# Nanobody mutations against a bacterial Fido domain-containing protein

Target, a Fido domain-containing protein: MPKKPIKILTVPEVAWIAHTLAIRWMEWDEPIPPFSTRFPHRLESCLLVPFQTFGGRQLYKGFLGKAAILFYLLIKNHPFQNGNKRIAVTTLLVFLKKNEQWLKVDTKEFYNFAVWVATSPPSVKDETVQAIEKFLKRYLVK

Starting nanobody, numbered sequentially along the chain: QVQLVESGGGLVQVGGSLRLSCVVSGSISDISFMGWYRQAPGKRREMVADILGNSLILYAGSVKGRFTISRDNAKKTSYLQMNNVKPEDTGVYYCRLIDFLDYWGQGTQVTVSS

A model of the two together, with the target as the first chain:
């Protein structure tokens, strides 16, 4: 069967996600702040690293492997001044949906998982990324 | 205000067993994460076992097959059953709760004697 190419999120798409989250959580009577990322190169890196190769080989293999490292980087690299965990959760859900995949998971549970990832030591990055992949496999629906 | 209280620590002989308990004061959800972490003298705090929401349980490789984590949501309690303990299991054991915020207990000392 021919492989479907994995659709990538762009910096403007993630910026739109962050803006939408800010609007949704800034209720009644407050002005909506303009979106900005203080660290656009960090965001671009988070979005591109999952697809990197080294020596002609993919560093992160498989769709879920790429999704897992994307989630990890969005949390750990802090591409936004605020809300990186919520942006990471929403961005991952959009990434999955863009690639015809869905998670059946409570949003609060997913946020608790983002907290768990955020507090992980960098020294156990590989174990943390593997745990993210297991979490995705557990809740993935076709 | 959420508080975590560990109990059950103490002195245990090599090869022995010990059961740690962590009682959570306040409200918790069934989708909260509960875990046990430990810190040996001169080392960093490391994960021992985590219950990640409703489905995923993780163990450190060094304790897999010897330790069992469980939770009782009605009692708002997590347990760490420590079997066949080794000298390297000596340390301060901390209960952890993630329920939007990250909470830690004060720790309980486990000392494995030869």
């Amino acid at each position: 069967m021919p492989k479907k190419p994995i659709k990538i999120l762009t910096v403007p798409e993630v910026a739109w996600i962050a803006h939408t989250l800010a609007i949704r959580w800034m209720e009644w009577d407050e002005p909506i702040p303009p979106f900005s990322t203080r660290f656009p190169h960090r965001l671009e890196s988070c979005l591109l690293v999952p697809f990197q190769t080294f020596g002609g080989r993919q560093l992160y293999k498989g769709f879920l492997g790429k999704a897992a490292i994307l989630f990890y980087l969005l949390i750990k690299n802090h591409p936004f001044q605020n809300g990186n965990k919520r942006i990471a959760v929403t961005t991952l859900l959009v990434f999955l949906k863009k690639n015809e995949q869905w998670l059946k998971v409570d949003t609060k549970e997913f946020y608790n998982f983002a907290v768990w990832v955020a507090t992980s030591p960098p020294s156990v990055k590989d174990e943390t990324v593997q745990a993210i992949e297991k979490f995705l496999k557990r809740y993935l629906v076709k | 205000q959420v508080q975590l209280v560990e109990s059950g620590g103490g002195l245990v002989q090599v090869g022995g067993s010990l059961r740690l308990s962590c009682v959570v004061s306040g409200s918790i959800s069934d989708i909260s994460f509960m875990g046990w972490y430990r810190q040996a003298p001169g080392k960093r705090r490391e994960m021992v076992a985590d219950i990640l929401g409703n489905s995923l349980i993780l163990y450190a490789g060094s304790v897999k097959g010897r330790f069992t984590i469980s939770r009782d949501n009605a009692k708002k309690t997590s347990y760490l059953q420590m079997n066949n303990v080794k000298p390297e299991d000596t340390g301060v054991y901390y209960c952890r709760l993630i329920d939007f915020l990250d909470y830690w207990g004060q720790g309980t000392q486990v000392t494995v004697s030869s």

All structures and outcomes here come from a predictive model rather than measurement, and real binding may differ.

## D99G

Asp99, in the nanobody's CDR3, only grazes the target's Asn112. With glycine in its place, the variant ranks far worse than the starting design, which remains the incumbent. The model no longer places the nanobody on the target with any confidence. Such a faint contact does not explain the loss, though glycine's flexibility may unsettle the loop.

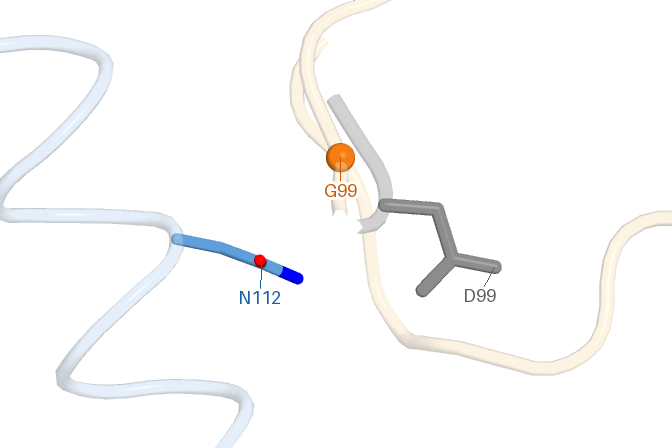
D99G near the target's Asn112, with the old side chain in gray, the new residue in orange and the target in blue. Only one of the repeated predictions is pictured each time, with dashes for its possible hydrogen bonds; the text follows the consensus of the predictions, so the two can differ.

## R96Y

Arg96 of CDR3 forms a hydrogen bond with the target's Thr119. Computed binding falls sharply with tyrosine, and the mutation is dropped. The variant has no reliably predicted binding arrangement. A rigid ring probably cannot reproduce the reach and hydrogen bonding of arginine.

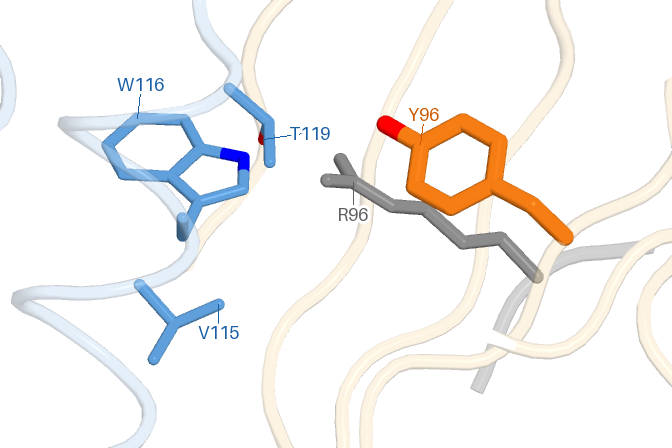
R96Y with the target's Val115, Trp116 and Thr119.

## L58Y

In CDR2, Leu58 rests against the target's Trp116. The tyrosine variant ranks worse, so the starting design stays. Tyr58 keeps that contact, extends to the target's Ala131 and Lys134, and hydrogen-bonds to the Ala131 backbone. However, binder Asn54 loses its backbone hydrogen bond to target Glu109, and binder Ser55 no longer lies against target Arg138. The larger ring may gain its contacts by displacing the rest of CDR2.

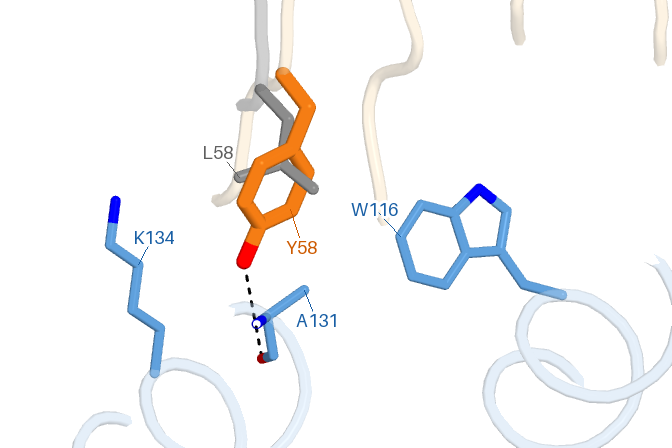
L58Y with the target's Trp116, Ala131 and Lys134.

## F100L

Phe100 of CDR3 lies against the target's Lys108 and Tyr111, and its backbone hydrogen-bonds to Asn112. Leucine improves predicted binding, and this variant becomes the incumbent. Leu100 keeps these interactions and also reaches the target's Trp28, while binder Ile31 gains contact with target Asp106. The nonpolar contact with Trp28 plausibly contributes to the gain.

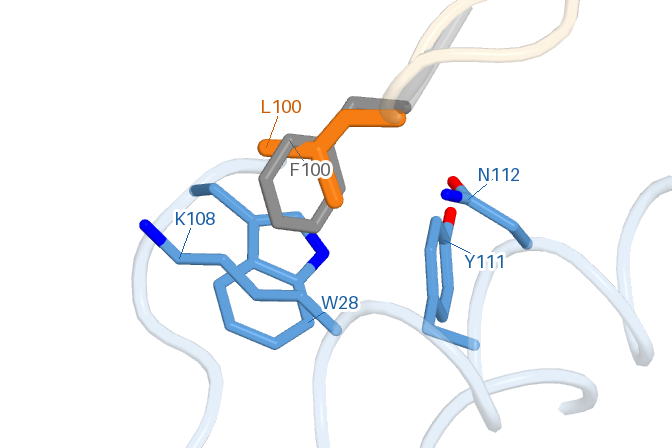
F100L with the target's Trp28, Lys108, Tyr111 and Asn112.

## N54R

The backbone of Asn54, in CDR2, hydrogen-bonds to the target's Glu109. Computed binding goes up with arginine, which is carried forward alongside F100L. The backbone now bonds to both Glu109 and the target's Tyr139. Binder Ser29 gains a hydrogen bond and binder Asp99 a salt bridge, both to target Lys108, while binder Ile31 leaves the target's Asp106, Lys108 and Glu109. A positive charge should suit the neighborhood of Glu109, although the wider rearrangement may matter as much.

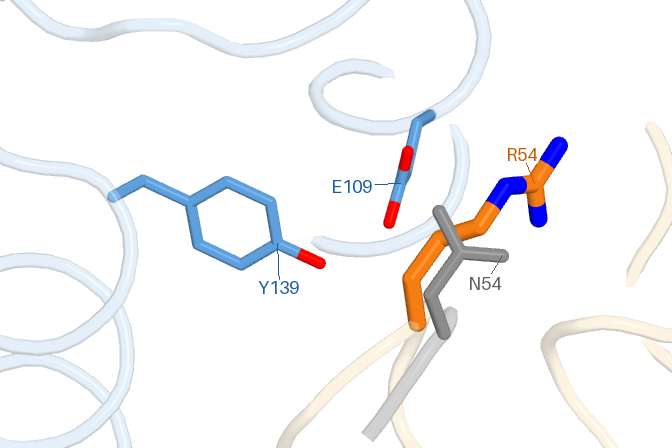
N54R with the target's Glu109 and Tyr139.

## L52Y

Leu52 of CDR2 sits against the target's aromatic Phe113 and Trp116. Changing it to tyrosine greatly reduces predicted binding, and the incumbent stands. Tyr52 still touches both rings, but binder Arg54 loses its backbone hydrogen bonds to the target's Glu109 and Tyr139. The site seems unable to take a larger side chain without disturbing the loop.

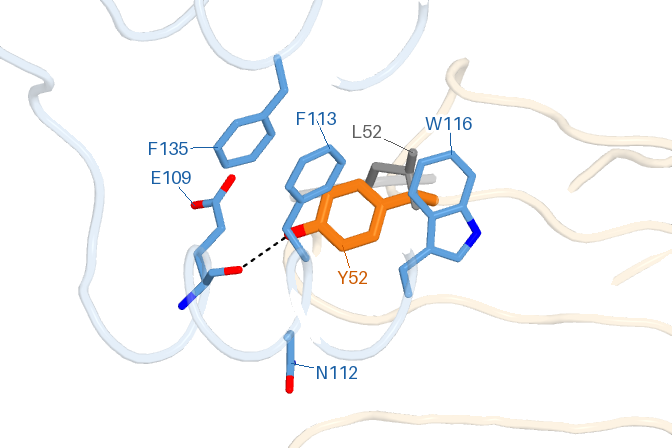
L52Y with the target's Glu109, Asn112, Phe113, Trp116 and Phe135.

## L101K

Leu101 in CDR3 has no consistent contact with the target. The lysine variant ranks better and becomes the incumbent, now carrying F100L, N54R and L101K. Lys101 makes no lasting contact either, so the interface does not explain the gain. A charged side chain may simply suit a position likely to face solvent.

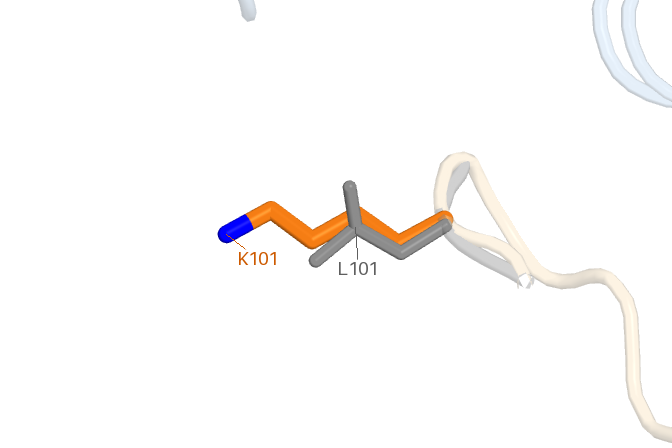
L101K, with no target residue close enough to be drawn.

## D50N

Asp50 of CDR2 forms a hydrogen bond with the target's Trp116. With asparagine, computed binding goes down, and aspartate is retained. Asn50 loses the bond and only brushes the tryptophan. Because the two side chains are similar in size, the likely cause is that a neutral amide accepts a hydrogen bond from the indole NH less strongly than a carboxylate does.

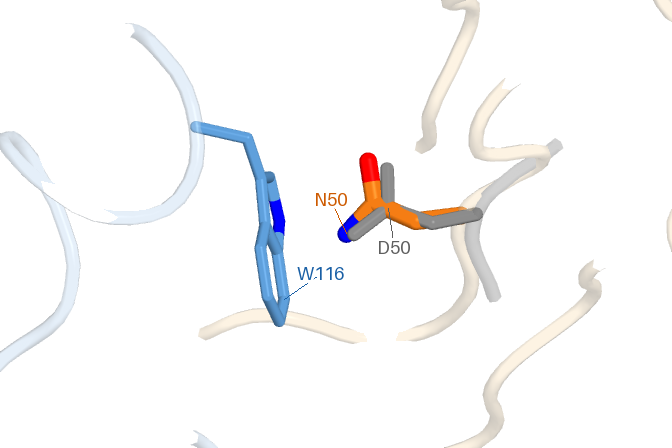
D50N with the target's Trp116.

## S55R

In the incumbent, Ser55 of CDR2 makes only marginal contact with the target's Arg138 and Tyr139. Arginine leaves predicted binding essentially unchanged and is not adopted. Arg55 lies against both residues, bonds to both through its backbone, and also hydrogen-bonds to the Arg138 backbone. Binder Tyr37 gains a hydrogen bond to target Trp116. These additions bring no net benefit, perhaps because the area around position 55 is exposed and water competes for its polar groups.

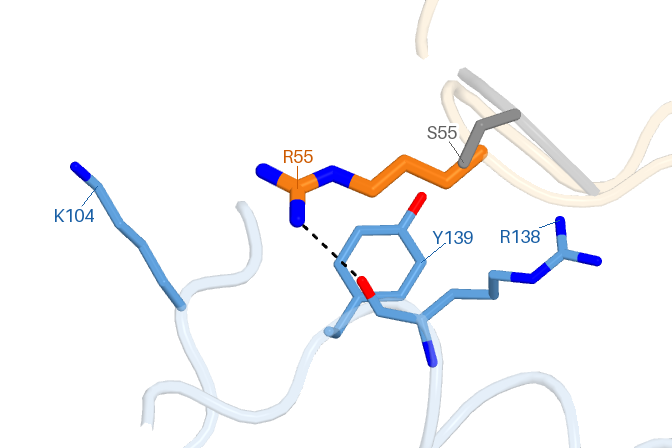
S55R with the target's Lys104, Arg138 and Tyr139.

## F33I

Phe33, in CDR1, contacts the target's Glu109, Asn112 and Phe113 in the incumbent. The isoleucine variant ranks worse and is discarded. Ile33 keeps Asn112 and touches the target's Trp116, but no longer reaches Glu109 or Phe113. A shorter, branched side chain probably covers this part of the helix less well than a flat ring.

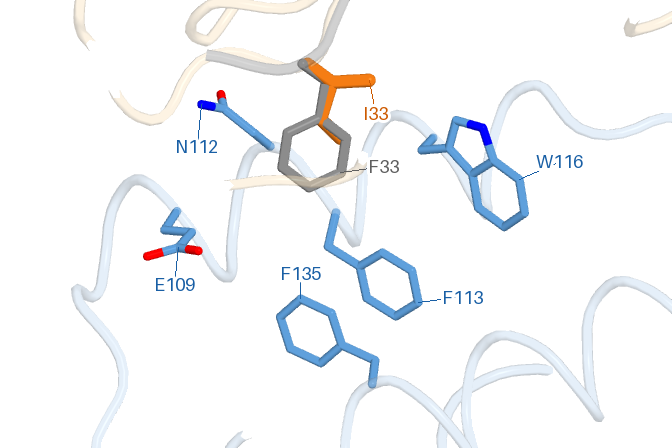
F33I with the target's Glu109, Asn112, Phe113, Trp116 and Phe135.

## S55Y

Tyrosine replaces Ser55, the CDR2 residue that lightly touches the target's Arg138 and Tyr139. The variant ranks about level with the incumbent, so serine stays. Tyr55 settles against both target residues. As with arginine, fuller contact makes little difference, which suggests a tolerant position at the edge of the interface.

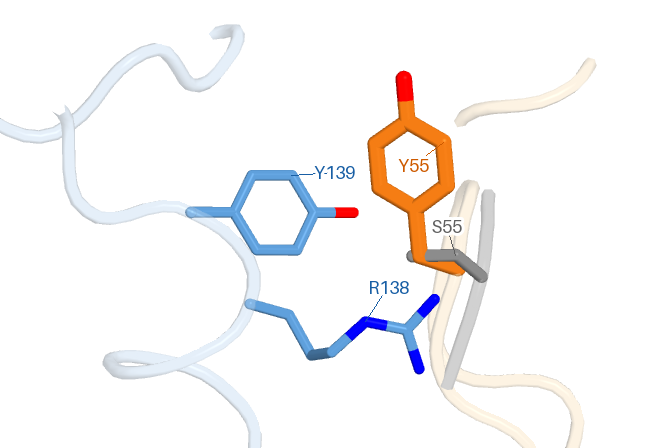
S55Y with the target's Arg138 and Tyr139.

## L100Y

Leu100 of CDR3 touches the target's Trp28, Lys108 and Tyr111, with a backbone hydrogen bond to Asn112. Computed binding hardly moves with tyrosine, and leucine is kept. Tyr100 preserves all these interactions, and binder Arg54 gains a hydrogen bond to the backbone of target Lys104. The site therefore appears to have room for a ring. Leucine and tyrosine both reach Trp28, which the original phenylalanine does not, so that contact may matter more than side-chain size.

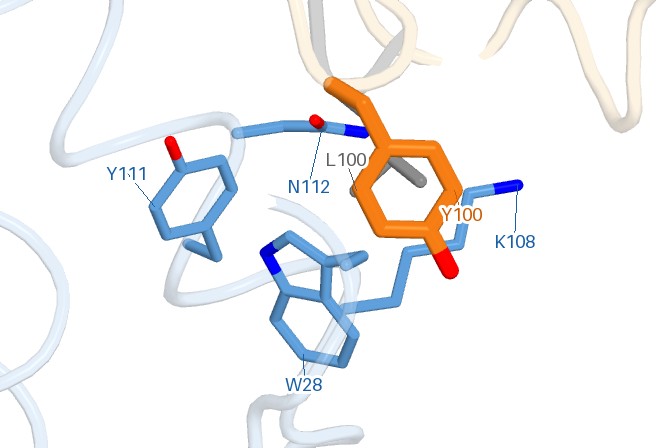
L100Y with the target's Trp28, Lys108, Tyr111 and Asn112.

## G53D

Gly53 in CDR2 just skims the target's Glu109. Predicted binding is much reduced by aspartate, leaving the incumbent in place. Asp53 forms a salt bridge with the target's Arg138, and both touches and hydrogen-bonds to Tyr139. It also brings a negative charge close to Glu109, and binder Arg54 loses its backbone hydrogen bond to that residue. Repulsion probably outweighs the new interactions, and the turn may also depend on glycine's conformational freedom.

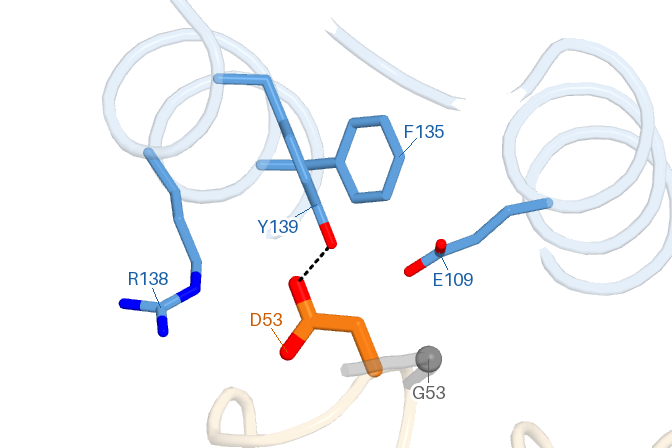
G53D with the target's Glu109, Phe135, Arg138 and Tyr139.

## L52R

Here arginine replaces Leu52, which lies against the target's Phe113 and Trp116. Computed binding goes down, and the mutation is rejected. Arg52 keeps Trp116 but loses Phe113. Binder Leu56 parts from target Lys134 and binder Leu58 from Trp116, although binder Asp102 gains contact with target Thr119. A charge is a poor match for this aromatic surface, and both substitutions at position 52 suggest that anything larger than leucine disturbs CDR2.

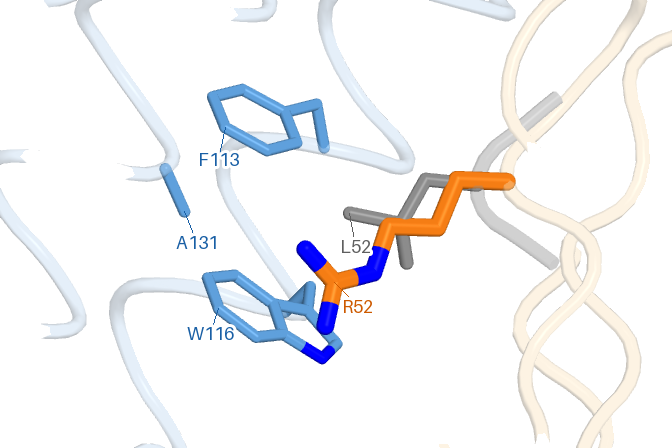
L52R with the target's Phe113, Trp116 and Ala131.

## F33V

Valine takes the place of CDR1's Phe33, which spans the target's Glu109, Asn112 and Phe113. This variant ranks worse than the incumbent, so phenylalanine remains. Val33 touches only Asn112. Like isoleucine, it gives up Glu109 and Phe113, supporting the inference that the position needs the reach of the ring.

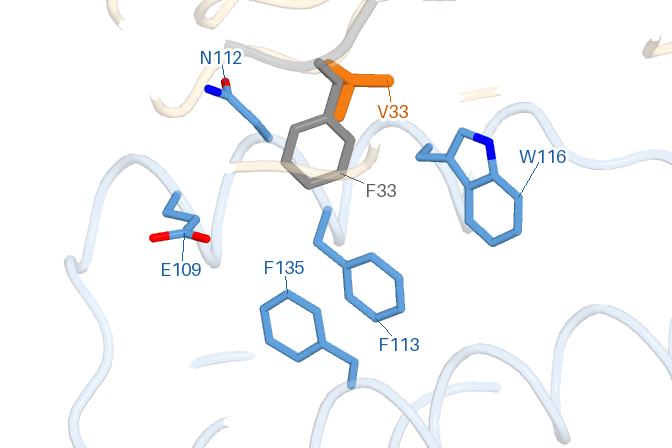
F33V with the target's Glu109, Asn112, Phe113, Trp116 and Phe135.

## L56K

Leu56 of CDR2 rests on the target's Lys134 and Phe135. Lysine causes a large drop in computed binding and is not kept. Lys56 still touches Lys134 but loses Phe135. The likely penalty is the loss of a hydrophobic contact, compounded by placing a positive charge beside the target's lysine.

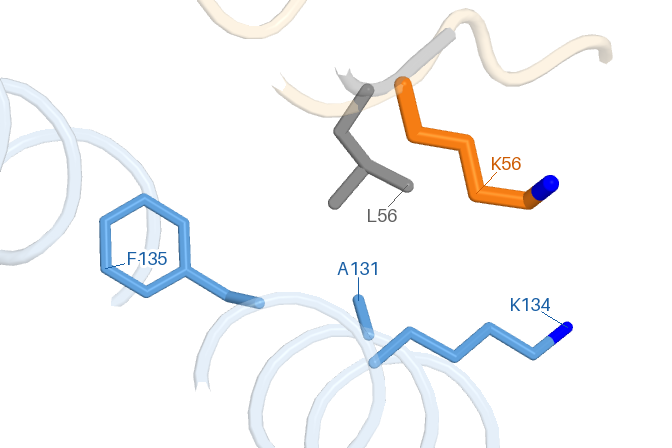
L56K with the target's Ala131, Lys134 and Phe135.

## The final design

The best design overall carries N54R, F100L and L101K. It ranks far better than the starting nanobody, and its interface is predicted with confidence. In this model, binder Arg54 forms a salt bridge with target Glu109 as well as its backbone hydrogen bond to that residue.

Final sequence: QVQLVESGGGLVQVGGSLRLSCVVSGSISDISFMGWYRQAPGKRREMVADILGRSLILYAGSVKGRFTISRDNAKKTSYLQMNNVKPEDTGVYYCRLIDLKDYWGQGTQVTVSS

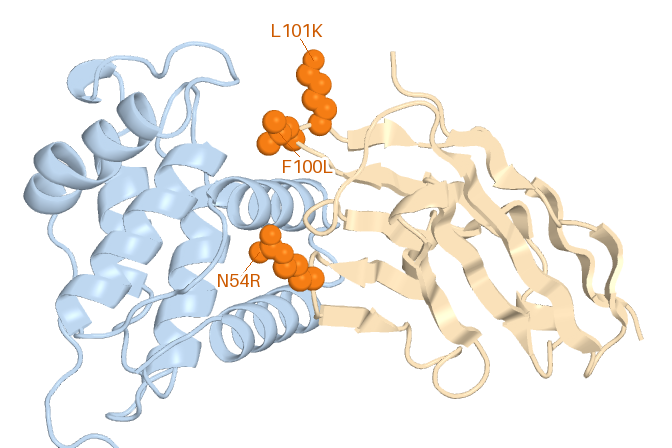
The final complex, with the target in pale blue, the nanobody in pale orange and the side chains that differ from the start as orange spheres.

## What the predictions favor

The predictions favor nonpolar coverage of the target's helical face around Phe113, Trp116 and Phe135. On the binder, this means phenylalanine at 33 and leucine at 52, 56 and 58. Binder Ile98, which is never mutated, also covers the target's Asn112, Val115 and Trp116. At binder position 100, leucine and tyrosine serve about equally, each reaching target Trp28 and keeping the backbone hydrogen bond to Asn112.

The favored polar partners are binder Asp50 for target Trp116, binder Arg96 for target Thr119, and binder Arg54 for target Glu109. Binder Gly53 and Asp99 are best retained, and lysine is preferred to leucine at 101 despite making no steady contact. Position 55 accepts serine, arginine or tyrosine with little predicted difference.

The changes to avoid in the binder are smaller branched residues at 33, bulkier ones at 52 or 58, a positive charge at 56, and a negative charge at 53 beside the target's Glu109. The predictions also disfavor asparagine at 50, tyrosine at 96 and glycine at 99. Added contacts do not by themselves improve predicted binding, particularly when they cost CDR2 its backbone hydrogen bond to Glu109.